Mutating a minibinder against ribosomal protein uS9

The target is small ribosomal subunit protein uS9: MPAKGPLQSVQVFGRKKTATAVAHCKRGNGLIKVNGRPLEMVEPATLQYKLLEPVLLLGKERFAGVDIRVRVKGGGHVAQIYAIRQAISKALVAYYQKYVDEASKKEIKDILIQYDRTLLVADPRRCESKKFGGPGARARYQKSYR

The starting design is a 68-residue minibinder: SEEDERQLERALEVIGEVVAASDLSPEAKRGILARARRLAEGAERPLRPSQAANLVENMIELYFEENQ

The site lies across the target's strands and adjoining loops, where hydrophobic Phe13 and Val22 sit among basic residues such as Arg15, Arg69, Arg71 and Lys73. The binder meets it with helix 2, helix 3 and the loop between them. All structures and outcomes here are computed predictions, and none comes from an experiment. Every mutation is in the binder, and each variant is made from and compared with the reference, meaning the best design so far.

1. Q: What happens when helix 3 takes p.Leu55Lys and p.Glu57Ser? A: The variant ranks far lower, and no reliable binding pose is predicted. In the reference, Leu55 rests against target Phe13 and Thr20, while Glu57 forms a salt bridge with target Lys73. Putting a charge on a hydrophobic patch and removing a charge pair could both hurt, and their effects cannot be separated here.

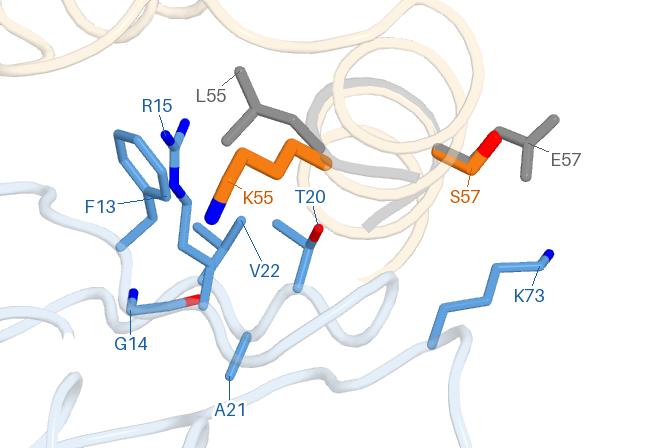
Mutations p.Leu55Lys and p.Glu57Ser are overlaid on the reference pose, with old side chains gray, new ones orange and target residues, including Phe13, Thr20 and Lys73, blue. Dashes in these pictures mark polar contacts in a single prediction; the discussion ignores those that don't recur across predictions.

2. Q: How does p.Glu61Ala, in helix 3, fare? A: It ranks lower. Glu61 lies against target Arg71 and makes salt bridges with that residue and target Lys73. Alanine still touches Arg71 but has no charge to offer this basic patch, which probably accounts for the drop.

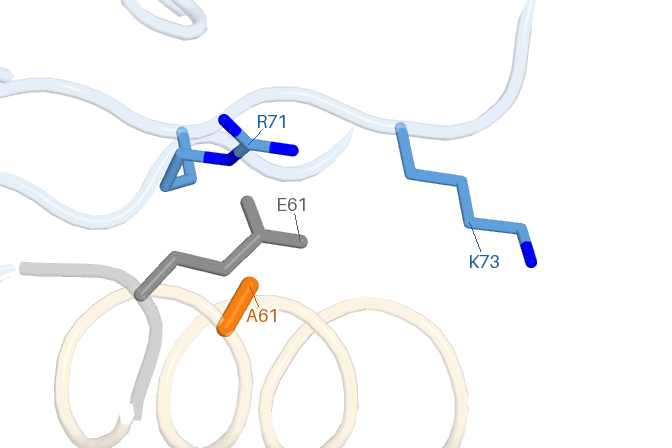
Mutation p.Glu61Ala is shown with target Arg71 and Lys73.

3. Q: What does the charge reversal p.Arg35Glu do in helix 2? A: It sends the design far lower in rank. Arg35 hydrogen-bonds to target Gln11, whereas the glutamate variant cannot be placed on the target with confidence. The shorter, acidic side chain presumably cannot stand in for arginine as a long-reaching hydrogen-bond donor.

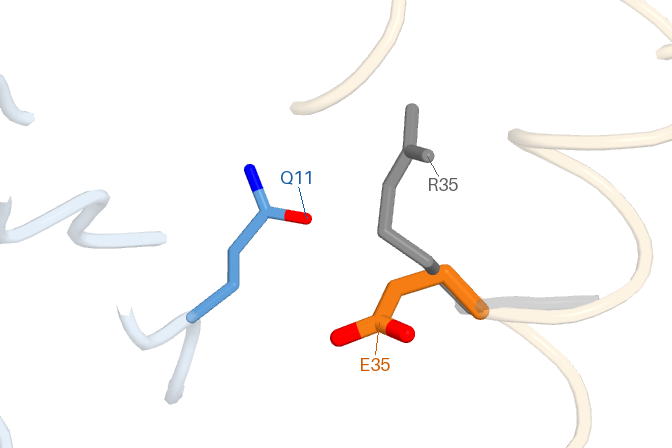
Mutation p.Arg35Glu is overlaid on the reference pose beside target Gln11.

4. Q: Does p.Glu44Asp, in the connecting loop, make a difference? A: Yes, this variant ranks higher and becomes the reference. Glu44 only grazes target Val121, but Asp44 forms a salt bridge with target Arg15. The charge is unchanged, so the likely gain is geometric: a side chain shorter by one methylene seems to place its carboxylate better.

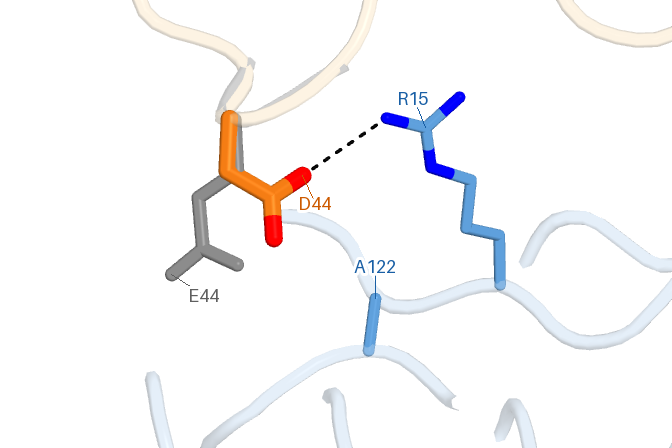
Mutation p.Glu44Asp appears with target Arg15 and Ala122, with the earlier binder overlaid on the variant's pose.

5. Q: With Asp44 in place, what comes of combining p.Arg35Glu and p.Glu61Ala? A: The pair ranks far lower and yields no dependable pose. It removes the side chains that hydrogen-bond to target Gln11 and pair with target Arg71, respectively. Because p.Arg35Glu alone does similar damage to the starting design, it is the likelier cause.

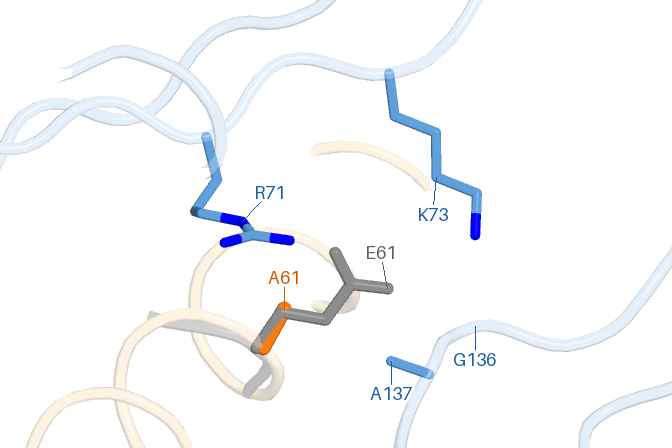
Mutation p.Glu61Ala is overlaid on the reference pose near target Arg71 and Lys73.

6. Q: What follows from p.Leu62Tyr in helix 3? A: The design ranks far lower. Leu62 nestles against target Val22, Arg69 and Arg71, while tyrosine meets target His24 and Arg69 in a shifted pose. Binder Glu66 also loses its hydrogen bond to His24 and its packing against His24 and Arg69. The ring appears too bulky for the space that leucine fills.

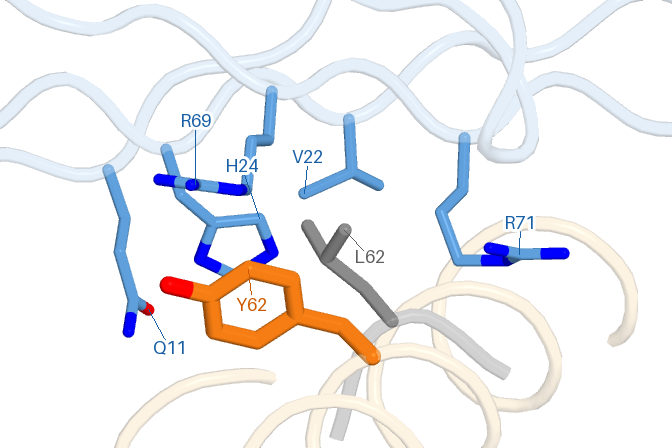
Mutation p.Leu62Tyr is shown among target Val22, His24, Arg69 and Arg71.

7. Q: How do p.Ser50Asp and p.Glu61Ala, both in helix 3, do together? A: They rank far lower, leaving the binder's placement uncertain. In the reference, Ser50 just brushes target Thr18, and Glu61 forms a salt bridge with target Arg71. Alanine cannot keep that bridge, but this variant does not show which mutation is responsible.

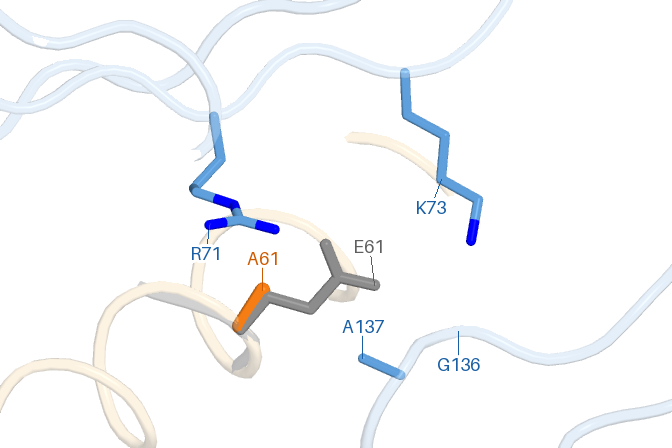
Mutation p.Glu61Ala is drawn on the reference pose with target Arg71 and Lys73.

8. Q: What about p.Glu61Ala alone, now that the reference carries Asp44? A: It ranks about the same, and the reference stays. Ala61 keeps the contact with target Arg71 and gives up the salt bridge. In this reference Glu61 no longer pairs with target Lys73, which may be why removing it costs less than in variant 2.

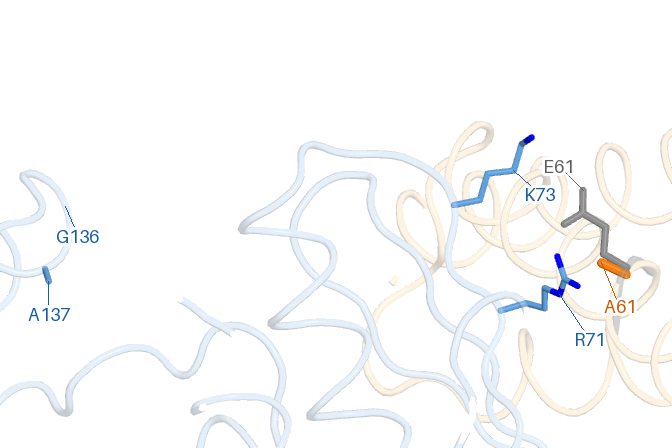
Mutation p.Glu61Ala appears beside target Arg71 and Lys73.

9. Q: Where do p.Glu61Lys and p.Glu66Phe, in helix 3, leave the design? A: It ranks far lower, with no trustworthy pose. Glu61 pairs with target Arg71 in the reference, and Glu66 hydrogen-bonds to target His24 while lying against it and target Arg69. Lysine may be repelled by this basic surface, and the phenylalanine side chain cannot make that hydrogen bond. Either change could contribute.

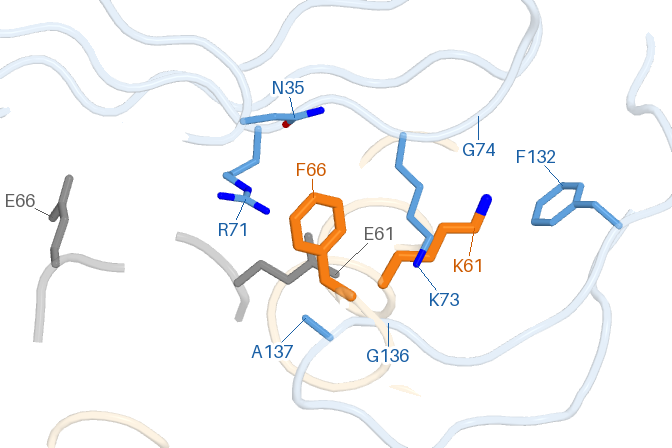
Mutations p.Glu61Lys and p.Glu66Phe are overlaid on the reference pose, with target residues including Asn35, Arg71 and Lys73.

10. Q: What is the effect of p.Leu39Ile in helix 2 with p.Met59Trp in helix 3? A: The result ranks far lower, and no convincing complex emerges. In the reference, Leu39 touches target Phe13 and Met59 touches target Val22. Both replacements are hydrophobic, so the trouble probably lies in shape, whether isoleucine's branching, tryptophan's bulk or both.

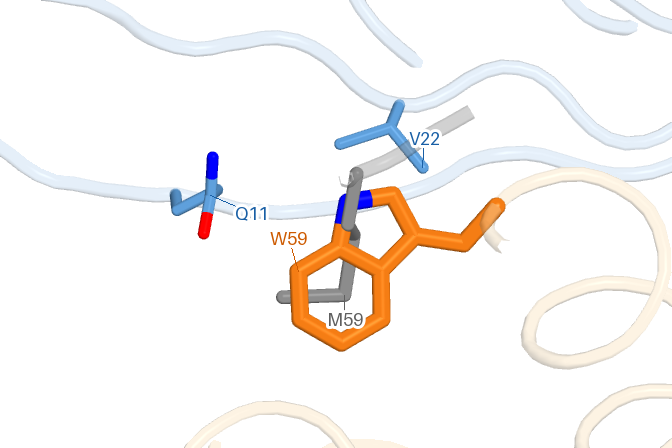
Mutation p.Met59Trp is drawn on the reference pose near target Gln11 and Val22.

11. Q: How does the loop mutation p.Asp44Ile compare? A: It ranks far lower, and the binder finds no clear position. Isoleucine cannot reproduce the salt bridge from Asp44 to target Arg15. Yet Glu44 lacks that bridge too and still supports a pose, so losing the negative charge altogether, or putting a branched hydrophobic residue in the loop, may add to the cost.

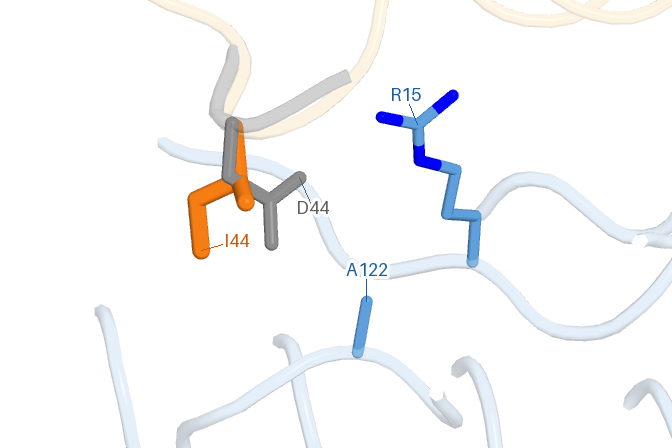
Mutation p.Asp44Ile is overlaid on the reference pose with target Arg15 and Ala122.

12. Q: What does p.Leu62Phe do in helix 3? A: This variant ranks far lower. Phenylalanine keeps leucine's contacts with target Val22, Arg69 and Arg71 and adds target His24 and Val70, while binder Gln51 gains a backbone hydrogen bond to target Thr20. However, binder Glu66 stops packing against His24 and Arg69. The same loss occurs with tyrosine, suggesting that a ring here crowds its neighbour despite the added contacts.

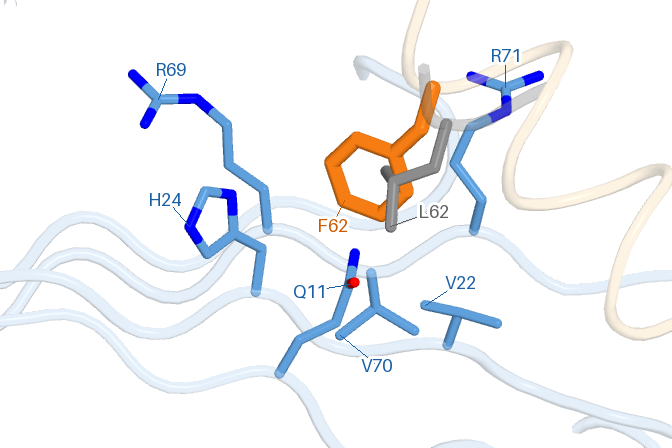
Mutation p.Leu62Phe is shown among target Val22, His24, Arg69, Val70 and Arg71.

13. Q: What happens with p.Pro49Leu and p.Ser50Asp near the start of helix 3? A: Together they rank far lower. Pro49 has no lasting contact with the target, Ser50 only skims target Thr18, and neither replacement makes steady contact. Even so, the pose moves: binder Leu55 leaves target Val22, binder Glu57 leaves target Lys73, and binder Glu66 loses its hydrogen bond to target His24. An indirect effect on how the helix begins is plausible.

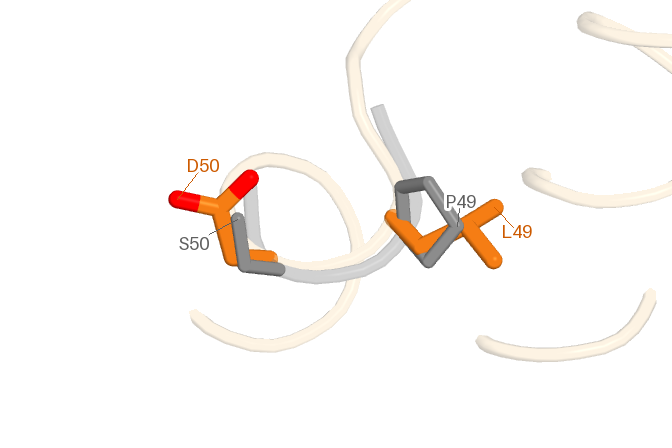
Mutations p.Pro49Leu and p.Ser50Asp are shown with the earlier binder overlaid on the variant's pose.

14. Q: And if p.Ser50Asp is paired with p.Phe64Glu, also in helix 3? A: The rank is essentially unchanged, and neither mutation is kept. Asp50, like serine, hardly reaches target Thr18, and position 64 has no consistent target contact before or after. This tolerance casts suspicion on the loss of proline in variant 13. It also leaves variant 7 unexplained by the contacts, since each of its mutations is tolerated elsewhere.

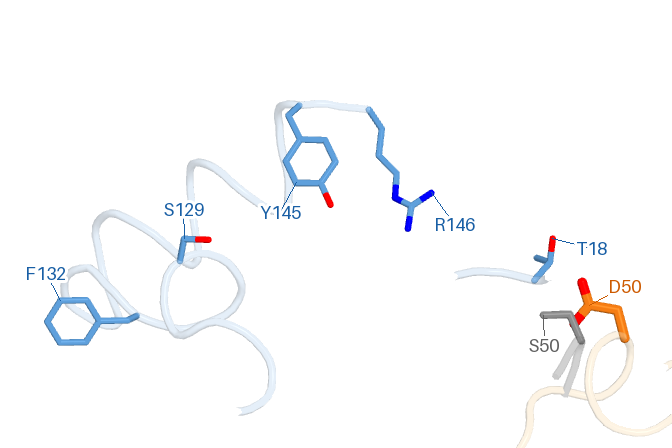
Mutation p.Ser50Asp appears with target Thr18, Ser129, Phe132, Tyr145 and Arg146.

15. Q: How does the design respond to p.Asn58Ala with p.Glu61Ala in helix 3? A: It ranks higher, and both mutations join Asp44 in the reference. Asn58 hydrogen-bonds to the backbone of target Thr20 and Arg71 and touches target Val22, Arg71, Val72 and Lys73. Ala58 retains only the packing against Val22 and Arg71, and Ala61 touches Arg71 without a salt bridge. Elsewhere, binder Glu65 gains packing against Arg71, and binder Leu55 loses Val22. Since p.Glu61Ala alone is neutral in variant 8, the gain points to p.Asn58Ala, at least alongside Ala61. Alanine favors a helix and avoids burying a polar amide, which may outweigh the lost hydrogen bonds.

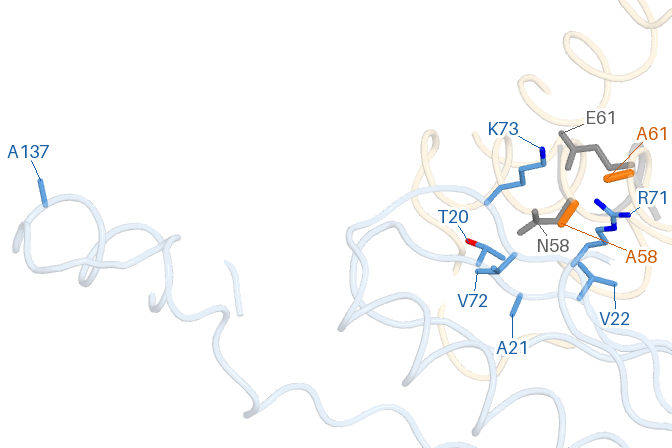
Mutations p.Asn58Ala and p.Glu61Ala are shown with target Thr20, Val22, Arg71, Val72 and Lys73.

16. Q: What comes of p.Glu66Ile near the end of helix 3? A: The variant ranks far lower and has no reliable pose. Glu66 lies against target His24 and hydrogen-bonds to it. Isoleucine could offer packing but no side-chain hydrogen bond, so a polar, acidic group probably suits this edge of the site better.

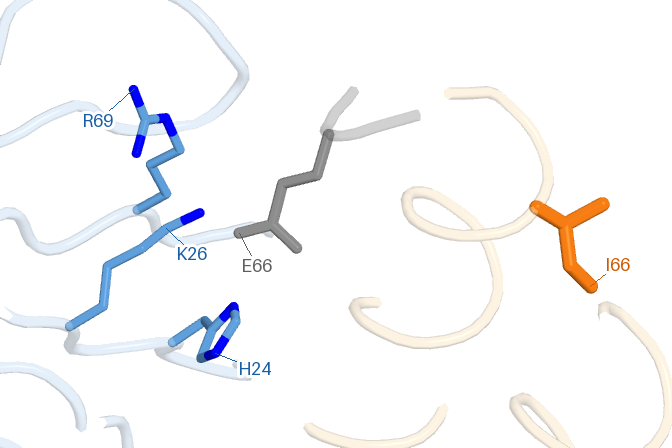
Mutation p.Glu66Ile is overlaid on the reference pose near target His24, Lys26 and Arg69.

17. Q: How does p.Ala58Trp, in the middle of helix 3, turn out? A: It ranks far lower, and the binder's placement becomes uncertain. Ala58 sits directly against target Val22 and Arg71. A large indole ring probably cannot fit there without pushing the helix off the strands.

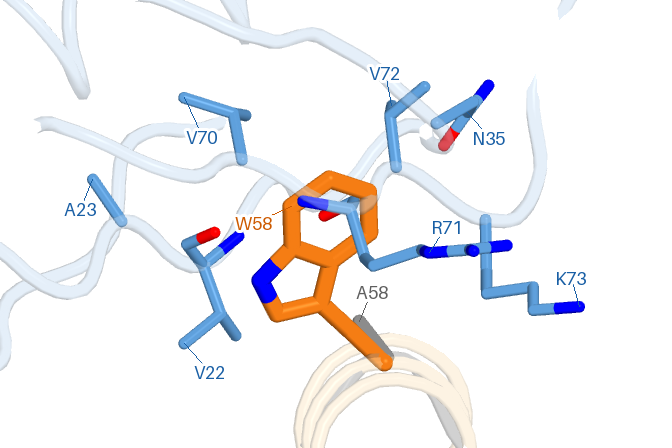
Mutation p.Ala58Trp is drawn on the reference pose among target Val22, Arg71, Val72 and Lys73.

The best design overall is variant 15, which carries p.Glu44Asp, p.Asn58Ala and p.Glu61Ala. It ranks far higher than the starting design, and its interface is predicted with confidence.

Its sequence is: SEEDERQLERALEVIGEVVAASDLSPEAKRGILARARRLAEGADRPLRPSQAANLVEAMIALYFEENQ

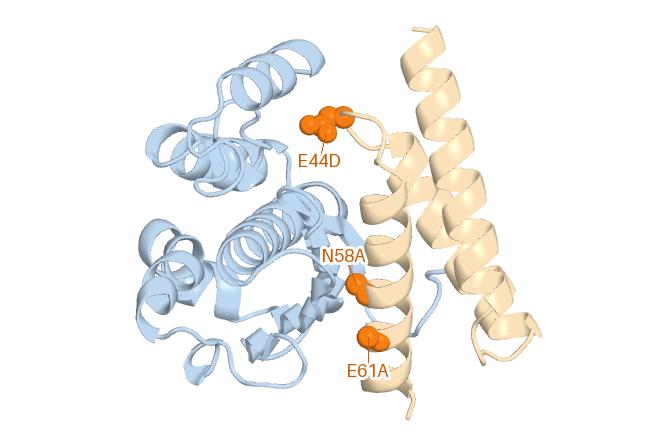
The whole final complex is shown with the target pale blue, the binder pale orange and the side chains that differ from the start as orange spheres.

Against this target, the predictions favor a closely fitted hydrophobic centre. Binder Leu39, Ala43, Leu47 and Leu55 cover target Phe13, while binder Ala58, Met59 and Leu62 cover target Val22. Position 58 does best with a small side chain, and position 62 with leucine rather than an aromatic ring. The evidence for keeping Leu39, Leu55 and Met59 is less direct, because they change only in paired mutations.

Around that centre, the predictions favor well-placed polar partners: binder Arg35 for target Gln11, binder Asp44 for target Arg15, and binder Glu66 for target His24. Not every salt bridge appears necessary, as position 61 can be alanine in the final design, where binder Glu65 still pairs with target Arg71. The changes to avoid are bulky rings at binder positions 58 and 62, an acid at 35, and hydrophobic replacements for the acids at 44 and 66. More tentatively, the predictions also disfavor lysine at 55 or 61 and the loss of binder Pro49.